# Designing a nanobody against an XRE family transcriptional regulator

The target is an XRE family transcriptional regulator: MVKATSITNSIRGLRFEHGEMTQADLARQVGVTRQTIIAIEQGRYSPSLEVAFQIARVFNRPLDEVFQYPAGPTPPASPAPPTPGGRS

The starting nanobody, numbered sequentially along its chain: QVQLVESGGGSVQAGGSLRLSCAASGYTDDIATMAWFRQAPGKGDERVAVIDTLGGGTNYADSVKGRFTISQDNAKNTVYLQMNSLKPEDTALYYCASRSDSSYSPTDYNWGQGTQVTVSS

Here is the predicted structure of the unmutated complex.
């Protein structure tokens, strides 16, 4: 039973921008099956870190432009830097 | 196998407009992109427009940017080429083409029969 992942991706849009690359072509370039690319694109499979970097390398993009993880709660704000008259 | 049928070609004076249609049938579930190509007499094929059938992204040849628009219907089985501000150099046989997500090559298209567009000055 394959678990869905919360990781999202921009792979289909990036493939289109890169010469209208097909799933089969991306799979060949990365060394995985087309079924693996389908599962990654659909969010049914989280790739290994190495495969994720290999995919990003095909598009010449940083990893976080290809794959995204949902933002967590906003961290508490750090104290503001001093401004004239602003800090007690 | 995907079957592609073009329609909407014809003769028009320069400055006029035409809308081409391409209906896809058969095994259409695996189509990644659909495109319009043209072949003018004595010239090779030129891809004038392409659409990503799921994502909706498009690209155009520089020769037609701003004048031609590719679009698709809600069922994604019909693709259109709206051609405005037509010029005599747009005279060509226009082909619809589809490309499967299982293809490894940018030239591995399934082709329609073509529809003639003639633009007189």
């Amino acid at each position: 039973m394959v678990k869905a992942t919360s990781i999202t991706n921009s792979i289909r849009g990036l493939r289109f921008e890169h010469g209208e690359m097909t799933q089969a072509d991306l799979a060949r370039q990365v060394g995985v099956t087309r079924q693996t690319i389908i599962a990654i694109e659909q969010g049914r499979y989280s790739p290994s870190l190495e495969v994720a970097f290999q995919i990003a390398r095909v598009f010449n993009r940083p990893l976080d432009e290809v794959f995204q993880y949902p933002a967590g709660p906003t961290p508490p704000a750090s104290p503001a830097p001093p401004t004239p008259g602003g800090r007690s | 196998q995907v079957q592609l049928v073009e329609s909407g070609g014809g003769s028009v004076q320069a400055g006029g407009s035409l809308r081409l249609s391409c209906a896809a049938s058969g095994y259409t579930d695996d189509i990644a992109t659909m495109a319009w190509f043209r072949q003018a007499p004595g010239k090779g094929d030129e891809r004038v427009a392409v659409i990503d059938t799921l994502g909706g992204g498009t690209n155009y040849a520089d020769s037609v940017k701003g004048r031609f628009t590719i679009s698709q219907d809600n069922a994604k089985n019909t693709v259109y080429l709206q051609m405005n501000s037509l010029k005599p150099e747009d005279t060509a046989l226009y082909y619809c083409a589809s490309r499967s997500d299982s293809s490894y090559s940018p030239t591995d298209y399934n082709w329609g029969q073509g529809t003639q567009v003639t633009v007189s000055s």

Every structure and outcome here comes from computation, and none has been measured in an experiment.

## Round 1

What happens when Asp101, in the binder's CDR3 loop, changes to Gln?

Prediction: Affinity is expected to fall. The change removes a negative charge, but neither version has a reliable placement on the target, so no contact can explain the loss. The starting sequence remains the working design.

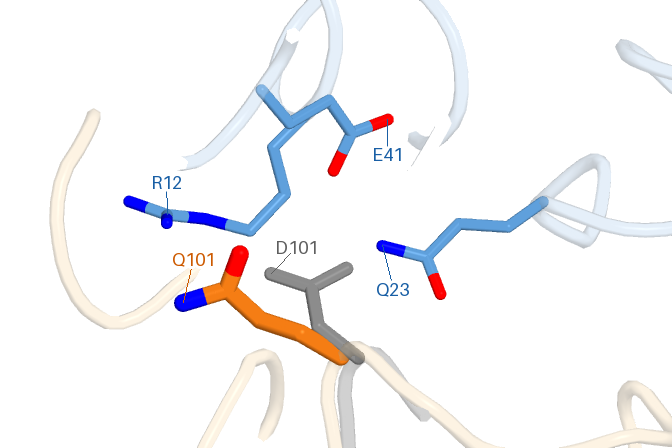
Asp101 to Gln, with the old binder laid onto the new pose, the old side chain gray, the new one orange, and target Arg12, Gln23 and Glu41 blue. Dashes in these pictures mark polar contacts in a single prediction; the text follows the consensus of the predictions, so the two can differ.

## Round 2

What about Asp30 to Glu, in the binder's CDR1?

Prediction: Modelled affinity is about level. The side chain grows longer and keeps its charge, and the binder's position on the target stays uncertain. Asp30 is retained.

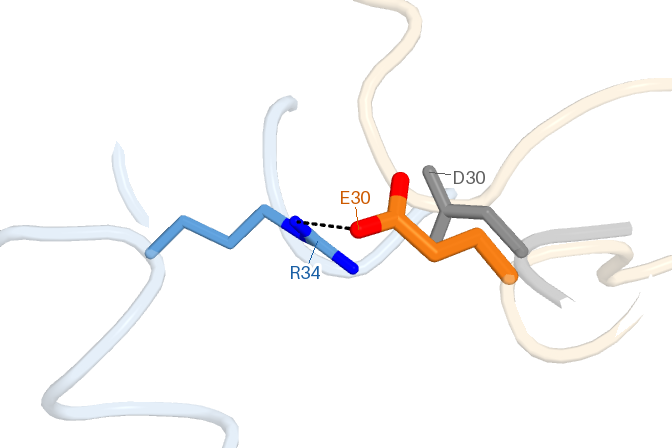
Asp30 to Glu, with target Arg34.

## Round 3

How does the binder fare with Gly57 to Met, in CDR2?

Prediction: It comes out ahead in computed affinity. The complex now has a well-defined arrangement, with Met57 lying against target Arg12, Gly13 and Phe16. Glycine has no side chain to offer, whereas flexible, nonpolar methionine plausibly fits over this helical patch and covers part of the aromatic ring. Met57 joins the working design.

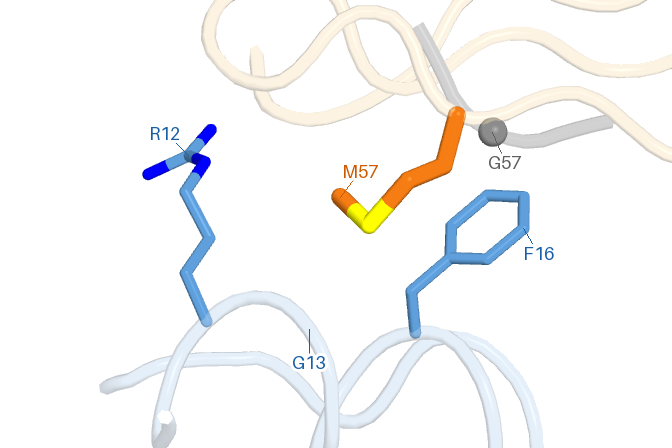
Gly57 to Met, with target Arg12, Gly13 and Phe16.

## Round 4

Suppose the binder's Val50, also in CDR2, changes to Arg. What follows?

Prediction: Expected affinity falls sharply. Val50 rests against target Phe16, and with arginine the binder can no longer be placed reliably. A long, charged side chain probably suits this nonpolar contact poorly. Val50 stays.

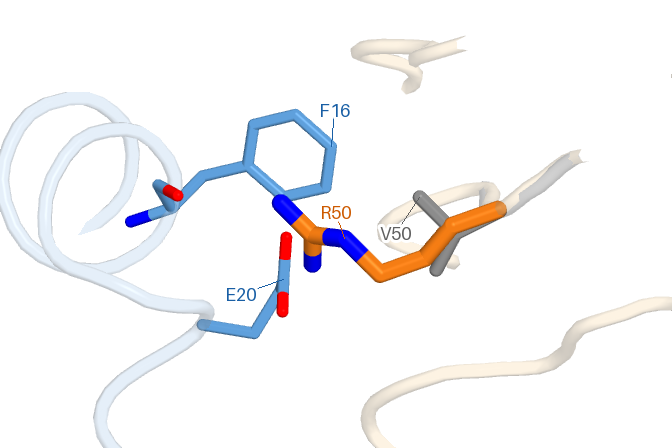
Val50 to Arg, laid onto the earlier design's pose, with target Phe16 and Glu20.

## Round 5

What do two CDR2 changes, Asp52 to Ser and Asn59 to Tyr, do together?

Prediction: They make a far poorer predicted binder. In the working design both residues touch target Phe16, and Asp52 also lies against target Arg12 and forms a salt bridge with it. The variant has no dependable binding geometry. The lost charge pair or the bulk of tyrosine could be responsible, but this round cannot separate them. Neither change is kept.

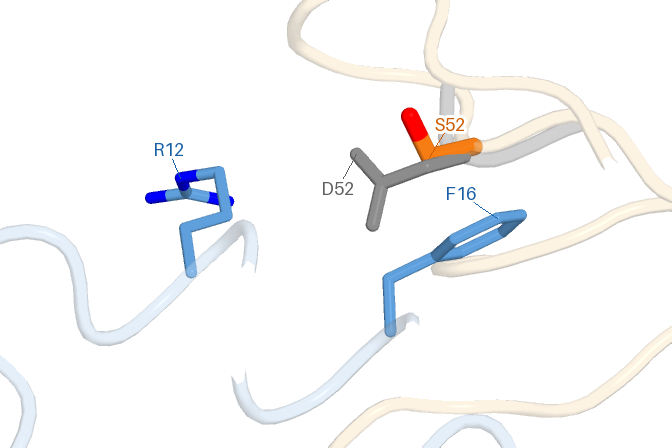
Asp52 to Ser, with target Arg12 and Phe16.

## Round 6

Where does Tyr104 to Glu, in CDR3, leave the binder?

Prediction: Computed affinity is essentially unchanged. Tyrosine contacts target Ala24 and Arg28, while glutamate keeps only Ala24 and makes no salt bridge with the arginine. The aromatic ring appears dispensable, but an acid brings no evident benefit. The working design keeps Tyr104.

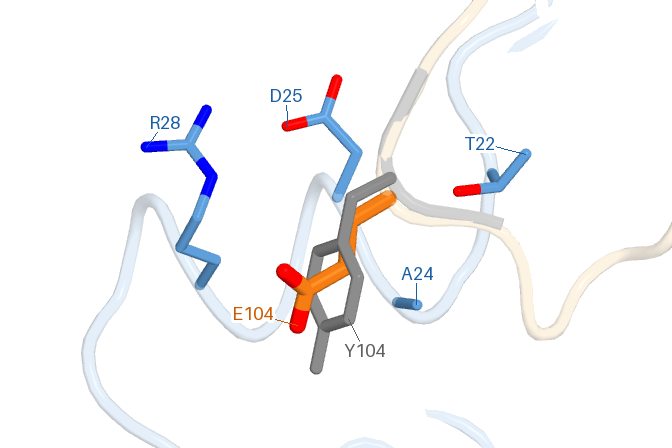
Tyr104 to Glu, with target Thr22, Ala24, Asp25 and Arg28.

## Round 7

What is the effect of changing the binder's Met57 to Arg?

Prediction: Modelled affinity falls. Arginine still reaches target Gly13 and Phe16 but loses Arg12, and binder Asn59 loses its contact with Phe16. A positive side chain is likely a poorer neighbour for the positive Arg12 than neutral methionine is. Met57 remains.

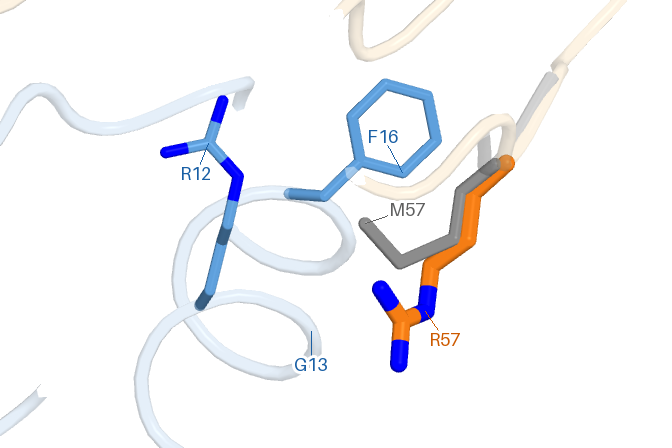
Met57 to Arg, with target Arg12, Gly13 and Phe16.

## Round 8

How does the binder respond to Asp101 to Ser?

Prediction: It comes out far behind in predicted affinity. Asp101 forms salt bridges with target Arg12 and Arg15. It also rests against target Gln23, hydrogen bonds to that residue's backbone, and makes backbone-to-backbone hydrogen bonds with Gln23 and Ala24. With serine, no convincing complex emerges. Serine could in principle keep the main-chain bonds, so the missing charge is the likelier cause, consistent with the earlier result for glutamine. The change is dropped.

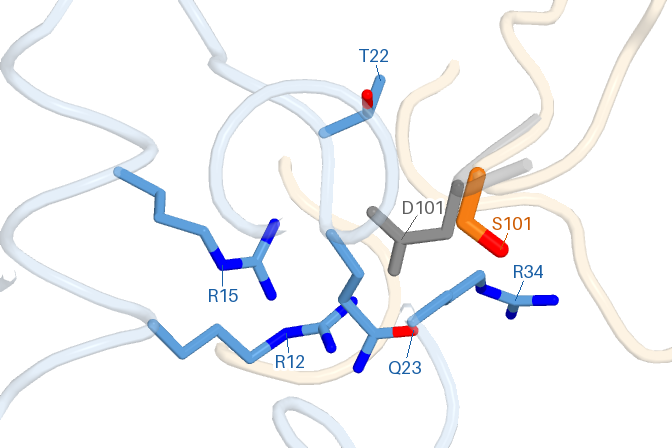
Asp101 to Ser, laid onto the earlier design's pose, with target Arg12, Arg15, Thr22, Gln23 and Arg34.

## Round 9

What if the binder's Asn59 changes to Val?

Prediction: This is a poorer predicted binder. Either side chain touches target Phe16. The variant even gains contacts: binder Arg99 meets target Thr22, while binder Ser102 touches target Arg34 and the backbone of binder Asp101 hydrogen bonds to it. These contacts do not explain the decline, and Asn59 stays.

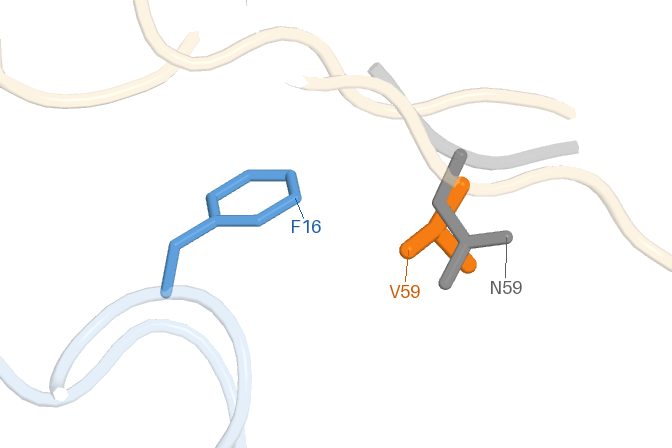
Asn59 to Val, with target Phe16.

## Round 10

What comes of Ala32 to Tyr, in the binder's CDR1?

Prediction: Expected affinity rises sharply. Alanine only grazes target Arg12. Tyrosine lies against target Arg12, Arg15, Glu20, Met21 and Thr22, and hydrogen bonds to the backbones of Phe16 and Met21, although binder Thr33 loses its contact with Glu20.

The ring appears to fill unused space where the target's helix gives way to a loop, with the hydroxyl anchoring it to the main chain. Tyr32 enters the working design.

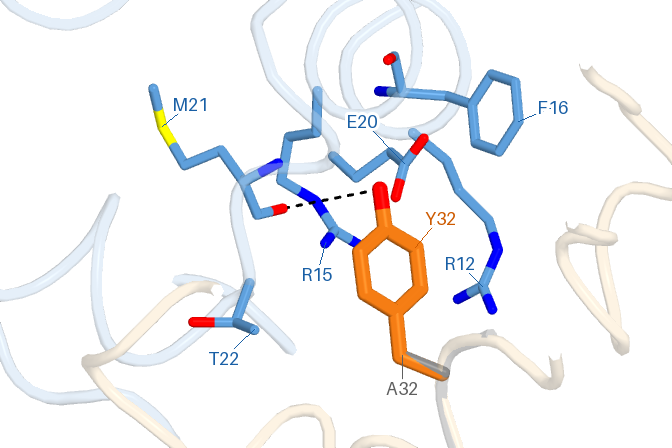
Ala32 to Tyr, with target Arg12, Arg15, Phe16, Glu20, Met21 and Thr22.

## Round 11

How do Asp101 to Glu and Tyr104 to Ile fare as a pair in CDR3?

Prediction: The pair gives a better predicted binder. Glu101 preserves the salt bridges with target Arg12 and Arg15 and most of the contacts with Gln23 and Ala24, losing the backbone-to-backbone bond with Gln23. Ile104 touches target Ala24 and Arg28, as tyrosine does. Such similar contacts leave the gain unexplained, and neither change can take the credit alone. Both are carried forward.

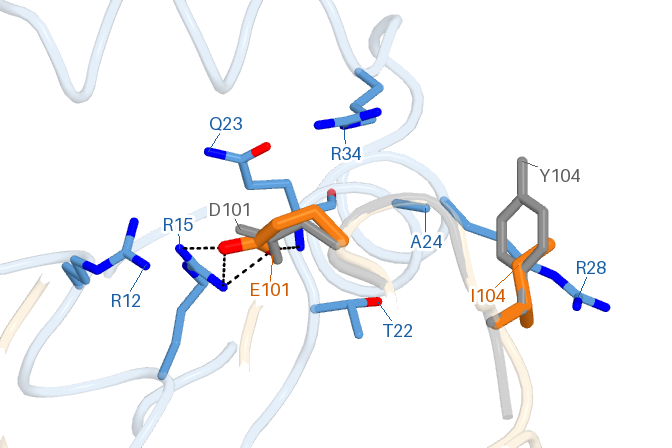
Asp101 to Glu and Tyr104 to Ile, with target Arg12, Arg15, Thr22, Gln23, Ala24, Arg28 and Arg34.

## Round 12

What happens when the binder combines Tyr32 to Leu with Ser100 to Ala?

Prediction: Computed affinity goes down. Leu32 keeps target Glu20 and Thr22, but gives up Arg15, Met21 and the hydrogen bonds to the target backbone. Target Glu20 also gains binder Thr33 as a neighbour and loses binder Val50. Position 100, in CDR3, only brushes Thr22 either way, so losing tyrosine is the more plausible cause, though it is not isolated here. Both changes are set aside.

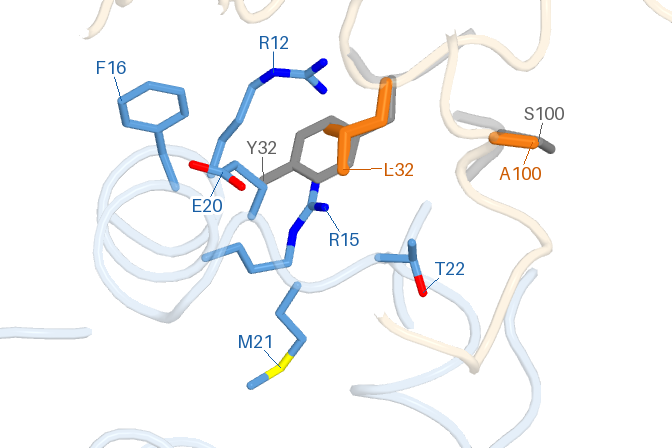
Tyr32 to Leu and Ser100 to Ala, with target Arg12, Arg15, Phe16, Glu20, Met21 and Thr22.

## Round 13

What does Val50 to Glu do to the binder?

Prediction: Modelled affinity drops steeply. Valine sits against target Phe16 and Glu20, and the glutamate variant has no trustworthy placement. An acid could repel Glu20, but since arginine also fares badly here, the broader inference is that the site favors a compact, uncharged side chain. Val50 is retained.

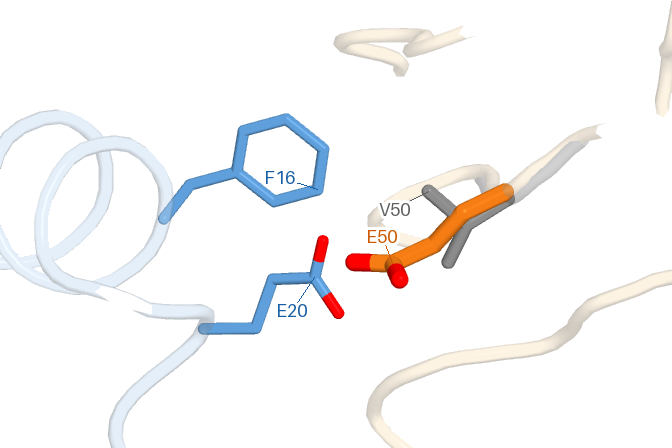
Val50 to Glu, laid onto the earlier design's pose, with target Phe16 and Glu20.

## Round 14

And if the binder's Tyr32 changes to Glu?

Prediction: The result is a much poorer predicted binder. Tyrosine spans target Arg15 and the loop from Glu20 to Thr22, whereas with glutamate the complex becomes uncertain. Like alanine and leucine, glutamate lacks the broad ring and its hydroxyl, and it may also bring an unwelcome charge near Glu20. Tyr32 stays.

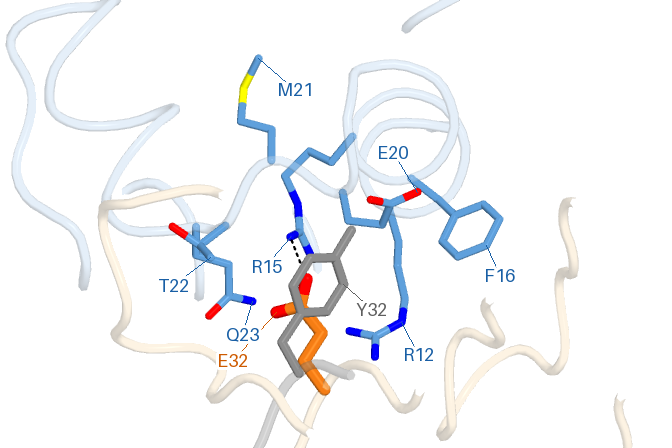
Tyr32 to Glu, with target Arg12, Arg15, Phe16, Glu20, Met21, Thr22 and Gln23.

## Round 15

How does Glu101 to Pro play out in the binder?

Prediction: It lands far behind in expected affinity. Glu101 pairs with target Arg12 and Arg15 and bonds to the backbones of Gln23 and Ala24, while the proline variant cannot be positioned with confidence. Missing charge is again a likely cause, and proline also removes a backbone hydrogen bond donor and may distort the loop. Glu101 remains.

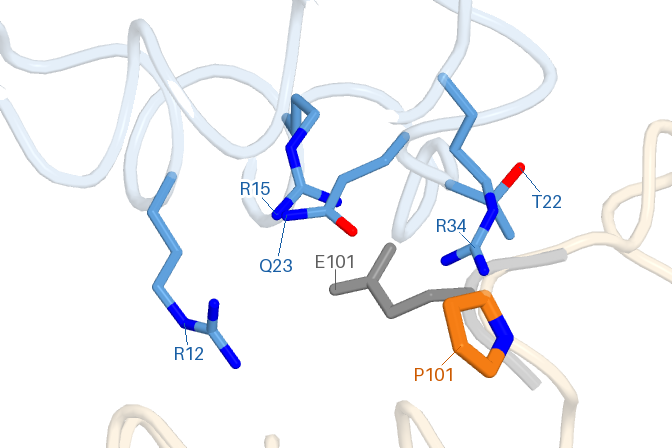
Glu101 to Pro, with target Arg12, Arg15, Thr22, Gln23 and Arg34.

## Round 16

What follows from Arg99 to Tyr together with Ser103 to Gly, both in CDR3?

Prediction: There is a large fall in computed affinity. In the working design, Arg99 hydrogen bonds to the backbone of target Glu20, and the backbone of Ser103 bonds to target Thr22. The variant's placement is unresolved. Tyrosine may not reproduce arginine's bond, and glycine may loosen the loop, but their effects cannot be told apart. Neither is adopted.

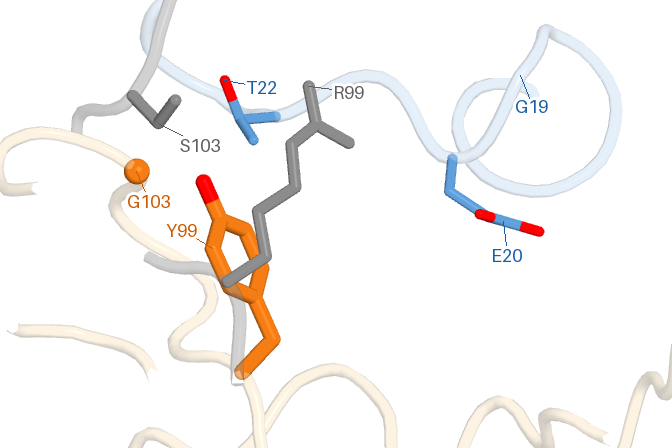
Arg99 to Tyr and Ser103 to Gly, with target Gly19, Glu20 and Thr22.

## Round 17

What about changing the binder's Arg99 to Glu on its own?

Prediction: Expected affinity is far lower. Arginine's hydrogen bond to the backbone of target Glu20 gives way to an ill-defined complex. A charged glutamate side chain cannot donate such a bond and may be repelled by Glu20, which suggests that a long, positive donor suits this position. Arg99 is kept.

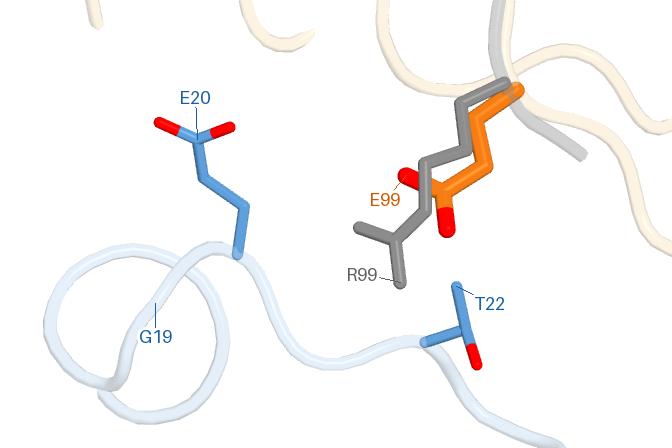
Arg99 to Glu, laid onto the earlier design's pose, with target Gly19, Glu20 and Thr22.

## Round 18

How does the binder fare with Asp52 to Val?

Prediction: It comes out far behind in modelled affinity. Valine touches target Arg12 and Phe16 but cannot form aspartate's salt bridge with Arg12. Elsewhere, binder Glu101 gains a main-chain hydrogen bond with target Gln23, and binder Val50 loses target Glu20. Nonpolar contact apparently cannot replace the charge pair, a reading that also fits the earlier variant containing Ser52. Asp52 stays.

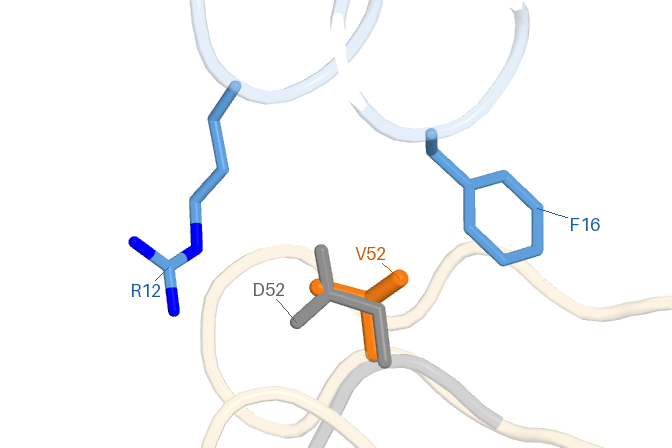
Asp52 to Val, with target Arg12 and Phe16.

## The best design and what the target favors

The best design comes from round 11 and is a far better predicted binder than the start, with a confidently modelled interface. It carries Ala32 to Tyr, Gly57 to Met, Asp101 to Glu and Tyr104 to Ile.

Its sequence is: QVQLVESGGGSVQAGGSLRLSCAASGYTDDIYTMAWFRQAPGKGDERVAVIDTLGGMTNYADSVKGRFTISQDNAKNTVYLQMNSLKPEDTALYYCASRSESSISPTDYNWGQGTQVTVSS

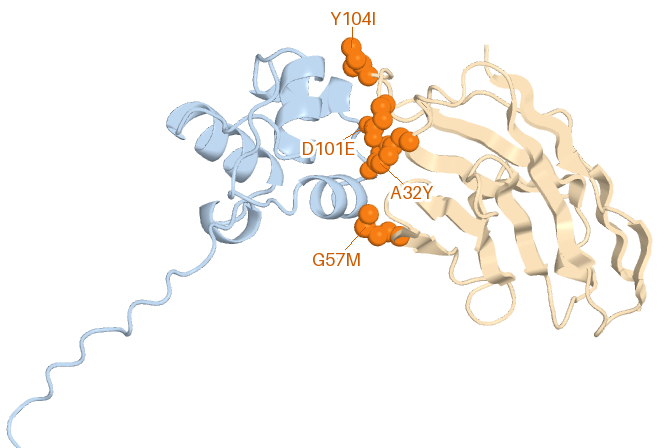
The whole final complex, with the target pale blue, the binder pale orange and the side chains that differ from the start as orange spheres.

The predictions favor acids facing target Arg12 and Arg15. Binder Asp52 pairs with Arg12, and Asp or Glu at binder position 101 pairs with both. The modelled complex also has salt bridges from binder Asp30 to target Arg34 and from the untested framework residue Arg47 to target Glu20.

Around target Phe16, they favor a compact nonpolar valine at binder position 50 and a flexible, neutral methionine at 57, with asparagine preferred over valine at 59. Along the target loop from Glu20 to Thr22, they favor side chains that can hydrogen bond to its backbone: tyrosine at binder position 32, whose ring also provides broad contact, and arginine at 99. Binder position 104, beside target Ala24 and Arg28, appears more tolerant.

The predictions argue against removing the negative charge at binder position 52 or 101, placing either charge at 50 or a positive one at 57, giving up the tyrosine at 32, or reversing the charge at 99.